The target is a bacterial YlxR domain-containing protein, possibly just one domain of it.

Target sequence: MKVKKIPLRMCTGCMEMKPKKELIRVVRSQDGEVSMDLTGKKSGRGAYICKDIECLEKAFKTKRLSRNLDAVIDEEIYNRLREEIINE

The binder is an antibody Fv, with VH and VL each numbered sequentially: VH: QVQLQQSGPRLVRPSQTLSLTCAISGDSISNPDNDWSWIRQSPSRGLEWLGRTYNNDGWNNDYAVSVKSRITVNPDTSRNQFTLQLNSVTPEDTALYYCARKEFGLYTPLPFYFDYWGQGTLVTVSS VL: QSALTQPASVSGSPGQSITISCTGTSSLIENNDFINWYQQHPDKAPKVLLYEVSKRASGVSSRFSGSKSGNTASLTISGLQAEDQADYHCSSFAKGGQIVFGGGTKLTVL

Co-folded model of the target and the binder:
């Protein structure tokens, strides 16, 4: 019996490889808008974070989120993403 | 080792389409940790990034605002290469064209810079 | 006209230190940690020297250092050598994943 390979992605916050389904994708669109991609269908450059406010905060403070998205993430964008995670 | 080998015509007439190809060895164009760009250089404008293609949970593109209406960058996964098509060229598109790879670390925390470049192709747009 | 401004040329004598500036908006420089520097010898493709403002790429001499203050990033070359004669380009990124290069600086070693 073959073992199914589970797709892994790196969480930008904790820098650990996690199953993709345990992560939230954050996308920078071609127009520069940064938002959560809850369906995996948003077009643009994506980065992954754990479903955890601490990982979002770490990804923001270390600038890893900005690096992976090729986007400047200011405090306003961070707070909007934080609210989106809380309300999910 | 990763190598980028460019090919394409050196002379293009105004109003035609400039087409260049960048063949990749030592890496896969589908590698989600990398993106694949075209960059040009002229005496008057220096280095100018034109656009890129990348496989980030699906194929996507980003294009420089200055050429967005005229440019297409396409991957060719079967040949492990990517192309530049720039439509409706004018003499202002005369430049030295490079392809280049940039790492962005979907799987690893890699540095973000253009680490491998093609050899360059001087394209003249002239009657 | 590039959104990142570099001097067109700088010069120095062997053994001296020189600095090349790269000035832009707050979004491109002051609030952006992803500033790179590339060295380009004649008839060659650019080669990365520094990334993330001050980090040296593999194999790059410690004579090359980087910093930023306000809206200006700087590349400093100490102990100038003849082989340092080249063009130098800074880069950053802007909204929409746009990659921006400075206009370039020609360094002449006298």
């Amino acid at each position: 019996m073959k073992v199914k390979k589970i797709p892994l992605r790196m969480c930008t916050g904790c820098m650990e490889m996690k199953p993709k389904k345990e992560l939230i994708r954050v996308v920078r669109s071609q127009d520069g808008e940064v938002s959560m991609d809850l369906t995996g269908k948003k077009s643009g450059r994506g980065a992954y974070i754990c479903k955890d406010i601490e990982c979002l905060e770490k990804a923001f403070k270390t600038k890893r989120l900005s690096r992976n998205l090729d986007a400047v993430i200011d405090e306003e964008i961070y707070n909007r993403l934080r609210e989106e995670i809380i309300n999910e | 080792q990763v190598q980028l080998q460019q090919s394409g015509p050196r002379l293009v007439r105004p109003s035609q389409t400039l087409s260049l190809t960048c063949a990749i060895s030592g890496d896969s164009i589908s590698n989600p940790d990398n993106d694949w760009s075209w960059i040009r250089q002229s005496p008057s404008r220096g280095l100018e990034w034109l656009g890129r293609t990348y496989n980030n949970d699906g194929w996507n593109n980003d294009y420089a605002v200055s050429v967005k209406s005229r440019i297409t960058v396409n991957p060719d996964t079967s040949r492990n290469q990517f192309t530049l098509q720039l439509n409706s060229v004018t003499p202002e598109d005369t430049a030295l064209y490079y392809c280049a790879r940039k790492e962005f670390g979907l799987y690893t925390p890699l540095p973000f810079y253009f680490d491998y470049w093609g050899q360059g192709t001087l394209v003249t747009v002239s009657s | 006209q590039s959104a990142l401004t570099q001097p067109a040329s700088v010069s120095g004598s062997p053994g001296q230190s020189i600095t090349i500036s790269c000035t832009g908006t707050s979004s491109l420089i002051e609030n952006n940690d992803f500033i790179n520097w590339y060295q380009q010898h004649p008839d060659k493709a650019p080669k990365v020297l520094l990334y993330e403002v001050s980090k040296r790429a593999s194999g790059v001499s410690s004579r090359f250092s980087g910093s930023k203050s306000g809206n200006t990033a700087s590349l400093t070359i100490s102990g100038l050598q003849a082989e340092d004669q080249a063009d130098y380009h800074c880069s950053s990124f802007a909204k929409g994943g746009q990659i921006v290069f400075g206009g370039g600086t020609k360094l002449t070693v006298l």

The target's site spans helix, strand and loop. It is rich in basic residues, including Arg9, Arg28, Arg45, Lys63 and Arg67, but also carries the acidic Asp70 beside the nonpolar Ala71 and Val72. All structures and outcomes here are computed rather than measured, with each effect judged by comparing how predicted interfaces score. Each variant is built on the incumbent, the best design so far.

## Variant 1: VH 102

Changing VH lysine 102 to methionine scores far below the starting design. The lysine forms a salt bridge with target Asp70, despite lying near target Arg45. Neutral methionine cannot supply that bridge, a plausible cause, although this variant's pose is too uncertain to interpret.

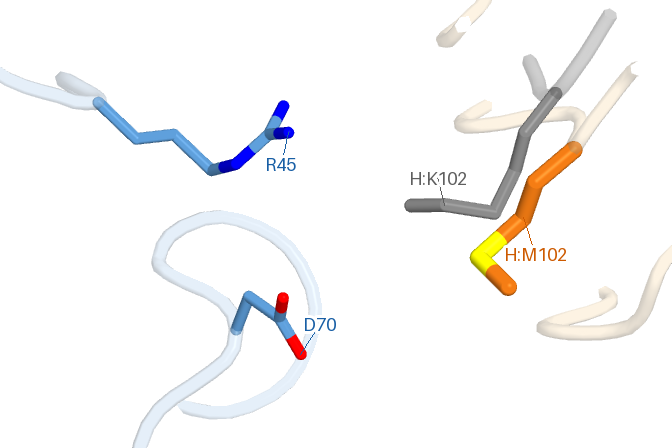
VH lysine 102 (gray) to methionine (orange), with target Arg45 and Asp70 (blue). Throughout, dashed lines are the polar contacts of just the one model drawn; the discussion ignores those that don't recur across predictions.

## Variant 2: VL 32

VL asparagine 32 to isoleucine underperforms in silico. The asparagine only grazes target Val72, and the isoleucine variant cannot be placed reliably, so the contacts leave the loss unexplained.

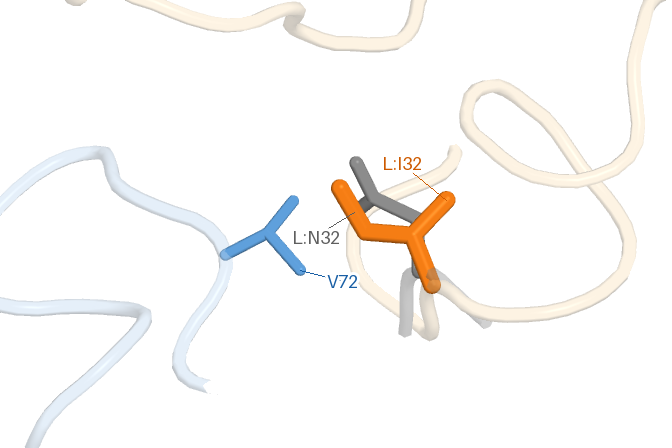
VL asparagine 32 to isoleucine, with target Val72.

## Variant 3: VL 93

VL phenylalanine 93 to leucine scores far above the starting design and becomes the incumbent. Phenylalanine rests against target Asp70 and Ala71; leucine keeps both and also reaches Val72. The smaller, branched side chain may fit this loop better than a flat ring.

Elsewhere, VH Phe112 gains contact with target Asp70, and VH Asp62 now lies near that same acid. VH Asn56 loses its hydrogen bonding to target Arg25, and VH Asp57 its bridge to target Lys20.

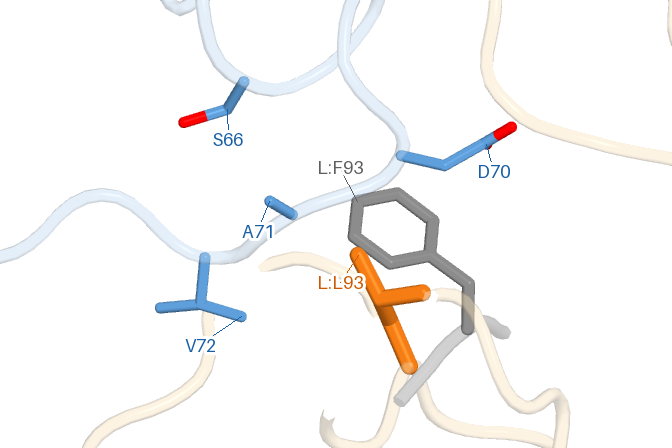
VL phenylalanine 93 to leucine, with target Ser66, Asp70, Ala71 and Val72.

## Variant 4: VL 33

VL aspartate 33 to lysine is predicted to impair binding severely. Both side chains lie against target Lys63, but the edit replaces a salt bridge with neighbouring positive charges. Turning attraction into repulsion probably accounts for the drop.

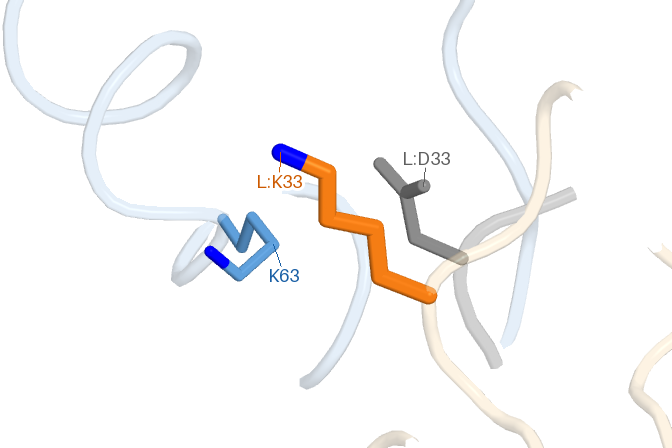
VL aspartate 33 to lysine, with target Lys63.

## Variant 5: VH 106

VH leucine 106 to valine scores about level with the incumbent and is not kept. Leucine brushes target Met10 and Met15, while valine brushes Met10 and Asn68. Such light contact seems to leave little at stake.

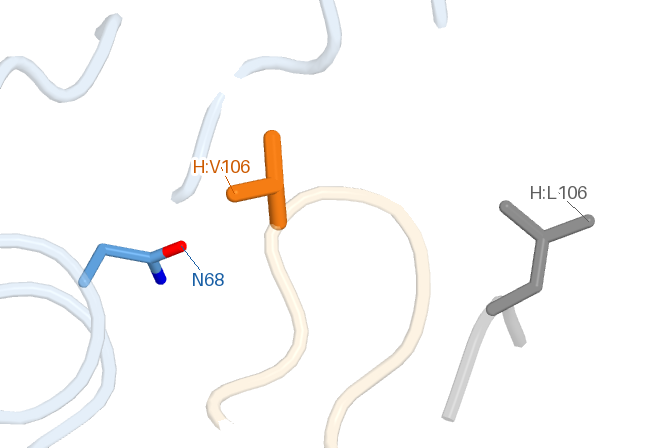
VH leucine 106 to valine, with target Asn68 and the old binder overlaid on the new pose.

## Variant 6: VH 107

Editing VH tyrosine 107 to methionine makes little predicted difference, and tyrosine stays. Either residue sits against target Met10, suggesting that this nonpolar contact does not require an aromatic ring.

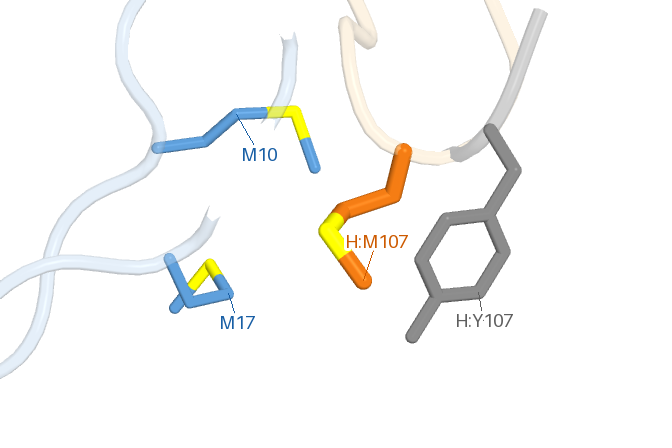
VH tyrosine 107 to methionine, with target Met10 and Met17.

## Variant 7: VL 52

VL glutamate 52 to tyrosine is inferior by the score. A salt bridge to target Arg67 becomes a hydrogen bond, and VL Asp33 and Phe34 stop packing against target Lys63. The arginine appears to prefer a charged partner, though the lost packing may also contribute.

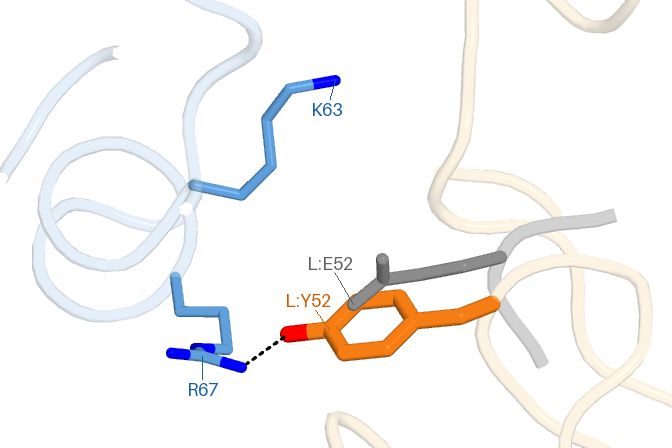
VL glutamate 52 to tyrosine, with target Lys63 and Arg67.

## Variant 8: VH 104

VH phenylalanine 104 to isoleucine outperforms the incumbent in silico and is carried forward. Although phenylalanine touches target Arg45 in the starting design, it has no consistent contact once VL Leu93 is present. Isoleucine settles against Arg45, and VH Leu106 gains packing with target Asn68. A compact hydrophobic group may suit the nonpolar stem of the arginine.

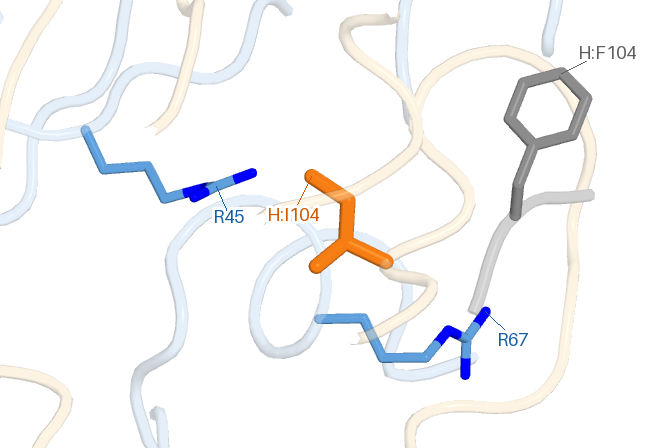
VH phenylalanine 104 to isoleucine, with target Arg45 and Arg67 and the old binder overlaid on the new pose.

## Variant 9: VH 57

VH aspartate 57 to leucine scores below the incumbent. Aspartate makes a salt bridge with target Arg9 and a hydrogen bond with target Tyr48. Leucine still touches both but can form neither bond, so packing alone appears a poor substitute.

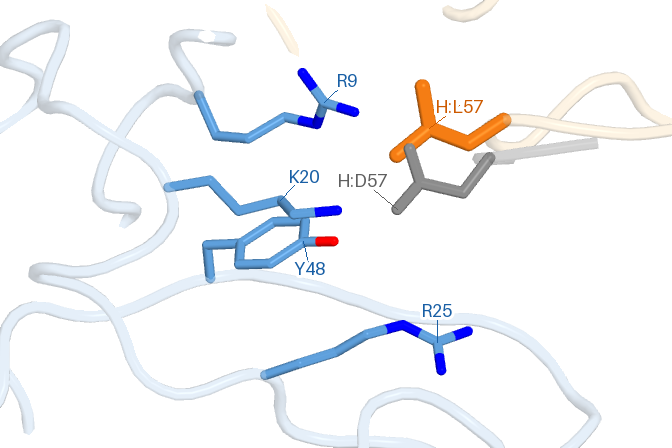
VH aspartate 57 to leucine, with target Arg9, Lys20, Arg25 and Tyr48.

## Variant 10: VL 32

VL asparagine 32 to arginine is far inferior by the score. Arginine presses on target Val72, which asparagine only skims. Meanwhile VL Leu93 loses target Ala71 and Val72, and VL Phe34 loses target Lys63. New contacts, including a backbone hydrogen bond from VH Leu110 to target Arg67, do not compensate. Since isoleucine also underperforms here, asparagine may help hold the neighbouring VL loops in a favourable arrangement.

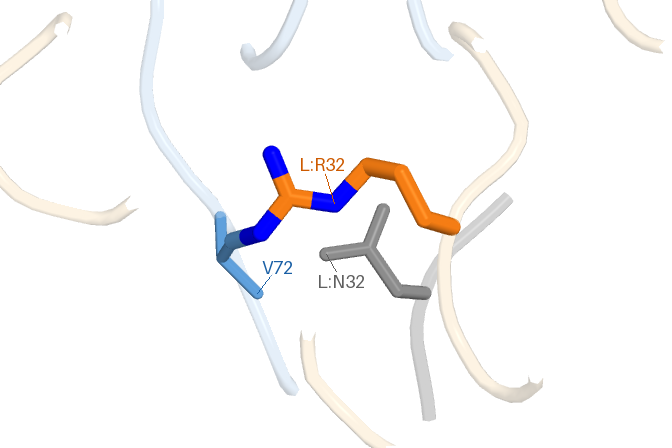
VL asparagine 32 to arginine, with target Val72.

## Variant 11: VH 104

VH isoleucine 104 to glutamate is predicted to impair binding. Glutamate keeps the packing with target Arg45 and adds a salt bridge to it, but also brings negative charge near target Asp70. That repulsion, along with lost contact between VL Leu93 and target Val72, may outweigh the new bridge.

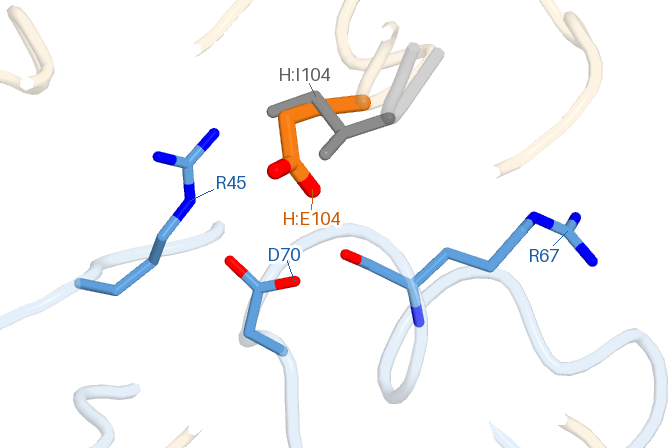
VH isoleucine 104 to glutamate, with target Arg45, Arg67 and Asp70.

## Variant 12: VH 61

VH asparagine 61 to tyrosine roughly ties with the incumbent, which stands. Both residues hydrogen-bond to target Gln30 through their backbone, so side-chain identity probably matters little.

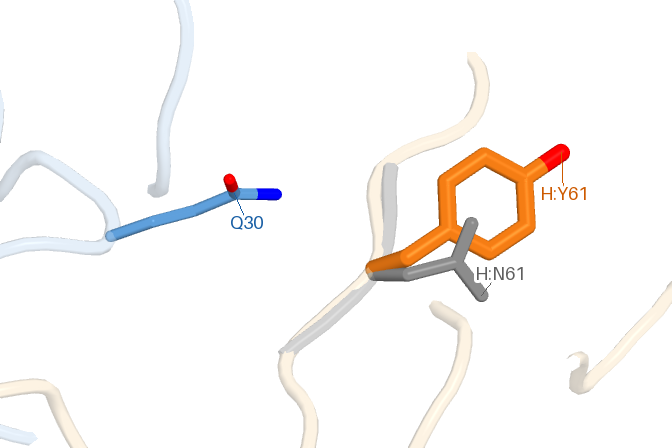
VH asparagine 61 to tyrosine, with target Gln30.

## Variant 13: VL 31

With VL asparagine 31 to phenylalanine, the score hardly moves and the edit is dropped. Neither residue does more than graze target Val72. VH Leu106 loses its packing with target Asn68 at no evident cost.

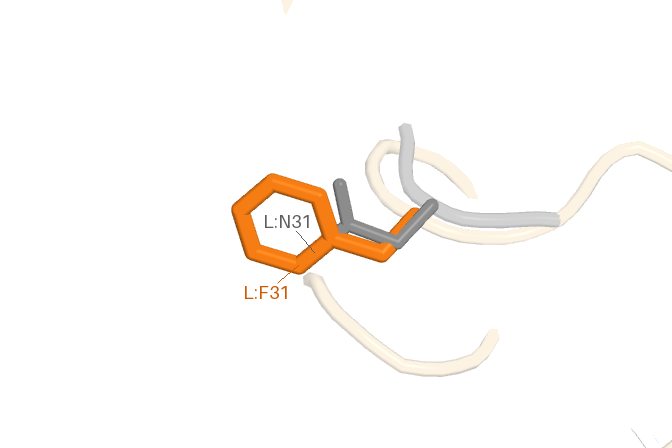
VL asparagine 31 to phenylalanine, with no target residue near enough to draw.

## Variant 14: VH 103

VH glutamate 103 to threonine is superior by the score and joins the incumbent. Neither residue touches the target consistently, so direct contacts do not explain the gain. An effect on the shape of CDR-H3 is possible but speculative.

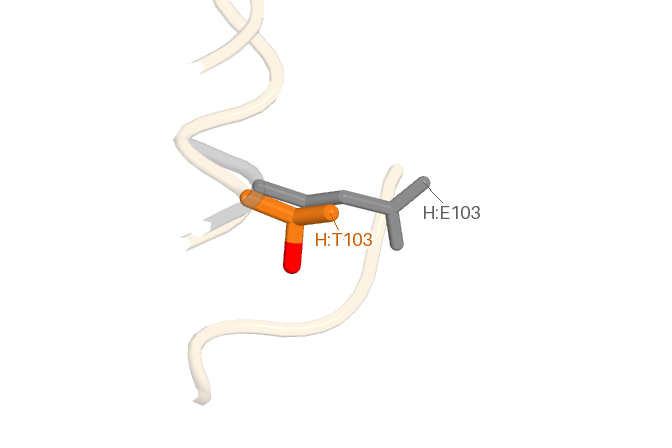
VH glutamate 103 to threonine, with no target residue near enough to draw.

## Variant 15: VH 54

VH tyrosine 54 to serine performs comparably in silico and is not adopted. Tyrosine lies against target Arg45, whereas serine hydrogen-bonds to it. One interaction may offset the other, even though VH Asn60 loses its hydrogen bond to target Gln30.

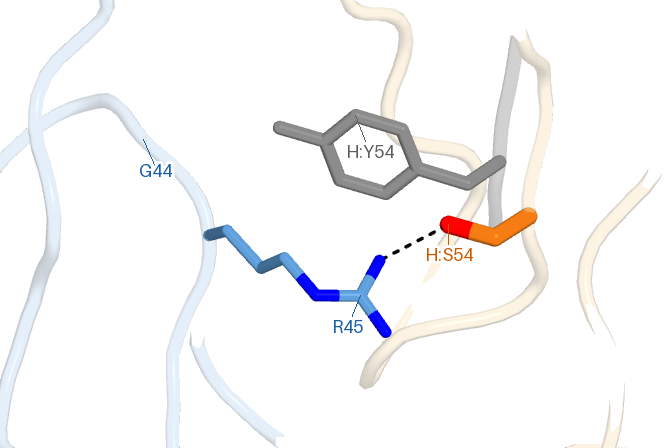
VH tyrosine 54 to serine, with target Gly44 and Arg45.

## Variant 16: VH 102

VH lysine 102 to arginine leaves predicted binding about the same, and lysine stays. Arginine preserves the bridge to target Asp70 while sitting near target Arg45. VH Phe112 loses contact with target Asp70, and VL Gly96 loses a backbone hydrogen bond to target Arg28. Set beside the methionine result, this suggests that positive charge is the main requirement here.

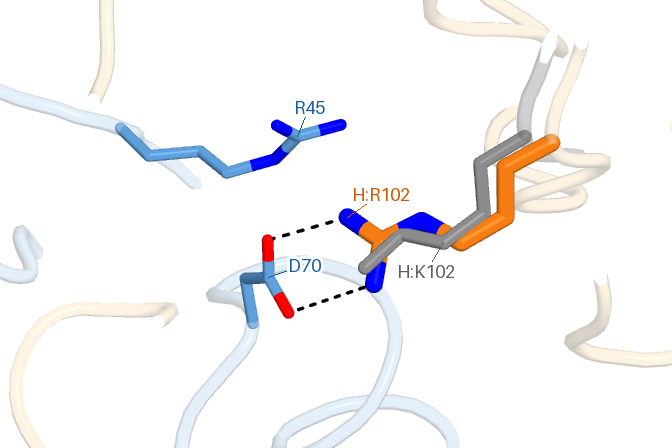
VH lysine 102 to arginine, with target Arg45 and Asp70.

## Variant 17: VH 54

VH tyrosine 54 to aspartate underperforms the incumbent in silico. Aspartate retains the packing with target Arg45 and adds a salt bridge, but VH Asp35 loses its own bridge to that arginine. The acids may be competing for one partner. The bond from VH Asn60 to target Gln30 also disappears, but the serine variant tolerates that loss, making it a less likely cause.

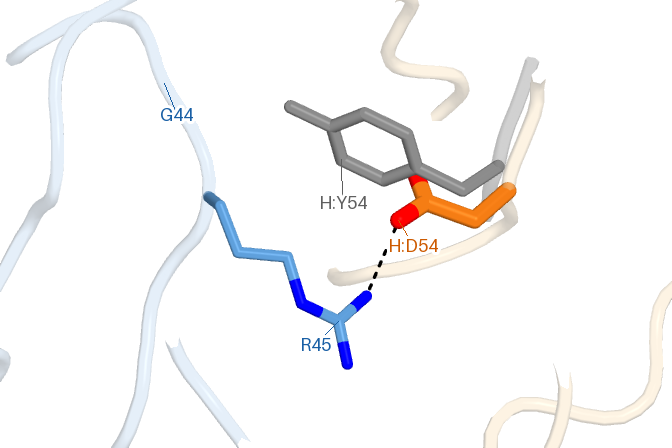
VH tyrosine 54 to aspartate, with target Gly44 and Arg45.

## What the predictions favour

The best design scores far above the start and has a confidently predicted interface. It combines VL phenylalanine 93 to leucine, VH phenylalanine 104 to isoleucine and VH glutamate 103 to threonine.

Final sequence: VH: QVQLQQSGPRLVRPSQTLSLTCAISGDSISNPDNDWSWIRQSPSRGLEWLGRTYNNDGWNNDYAVSVKSRITVNPDTSRNQFTLQLNSVTPEDTALYYCARKTIGLYTPLPFYFDYWGQGTLVTVSS VL: QSALTQPASVSGSPGQSITISCTGTSSLIENNDFINWYQQHPDKAPKVLLYEVSKRASGVSSRFSGSKSGNTASLTISGLQAEDQADYHCSSLAKGGQIVFGGGTKLTVL

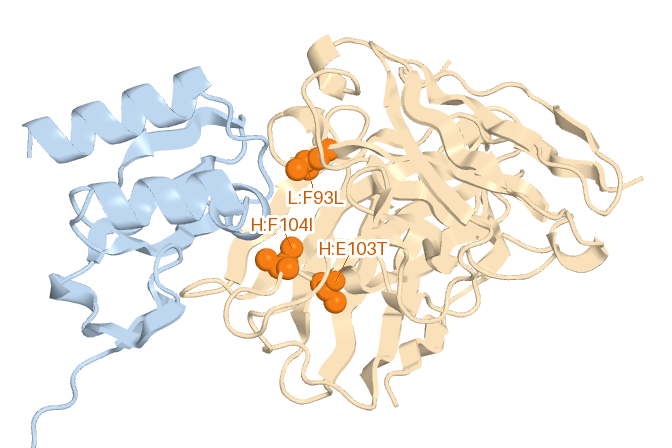
The final complex, with the target pale blue, the binder pale orange and side chains that differ from the start as orange spheres.

The predictions favour charges matched to their local partners: acids at VH 57, VL 33 and VL 52 for target Arg9, Lys63 and Arg67 respectively, and lysine or arginine at VH 102 for target Asp70. VH Asp35, Arg52 and Asp62 and VL Lys95 also form modelled salt bridges, while VH Phe112 and VL Phe34 lie against target Arg67, although no variant tests these positions.

Branched hydrophobic residues are preferred over phenylalanine at VL 93, against the target loop from Asp70 to Val72, and at VH 104, though the latter's packing with target Arg45 is not evident in the final model. Asparagine at VL 32 and threonine at VH 103 are favoured despite little or no direct contact. VH 61, 106 and 107 and VL 31 tolerate the substitutions tried, and VH 54 accepts tyrosine or serine.

The predictions argue against neutralising or reversing the matched charges, and against isoleucine or arginine at VL 32. They also disfavour extra acids at VH 54 or 104, where target Arg45 already has VH Asp35 as a partner and target Asp70 lies nearby.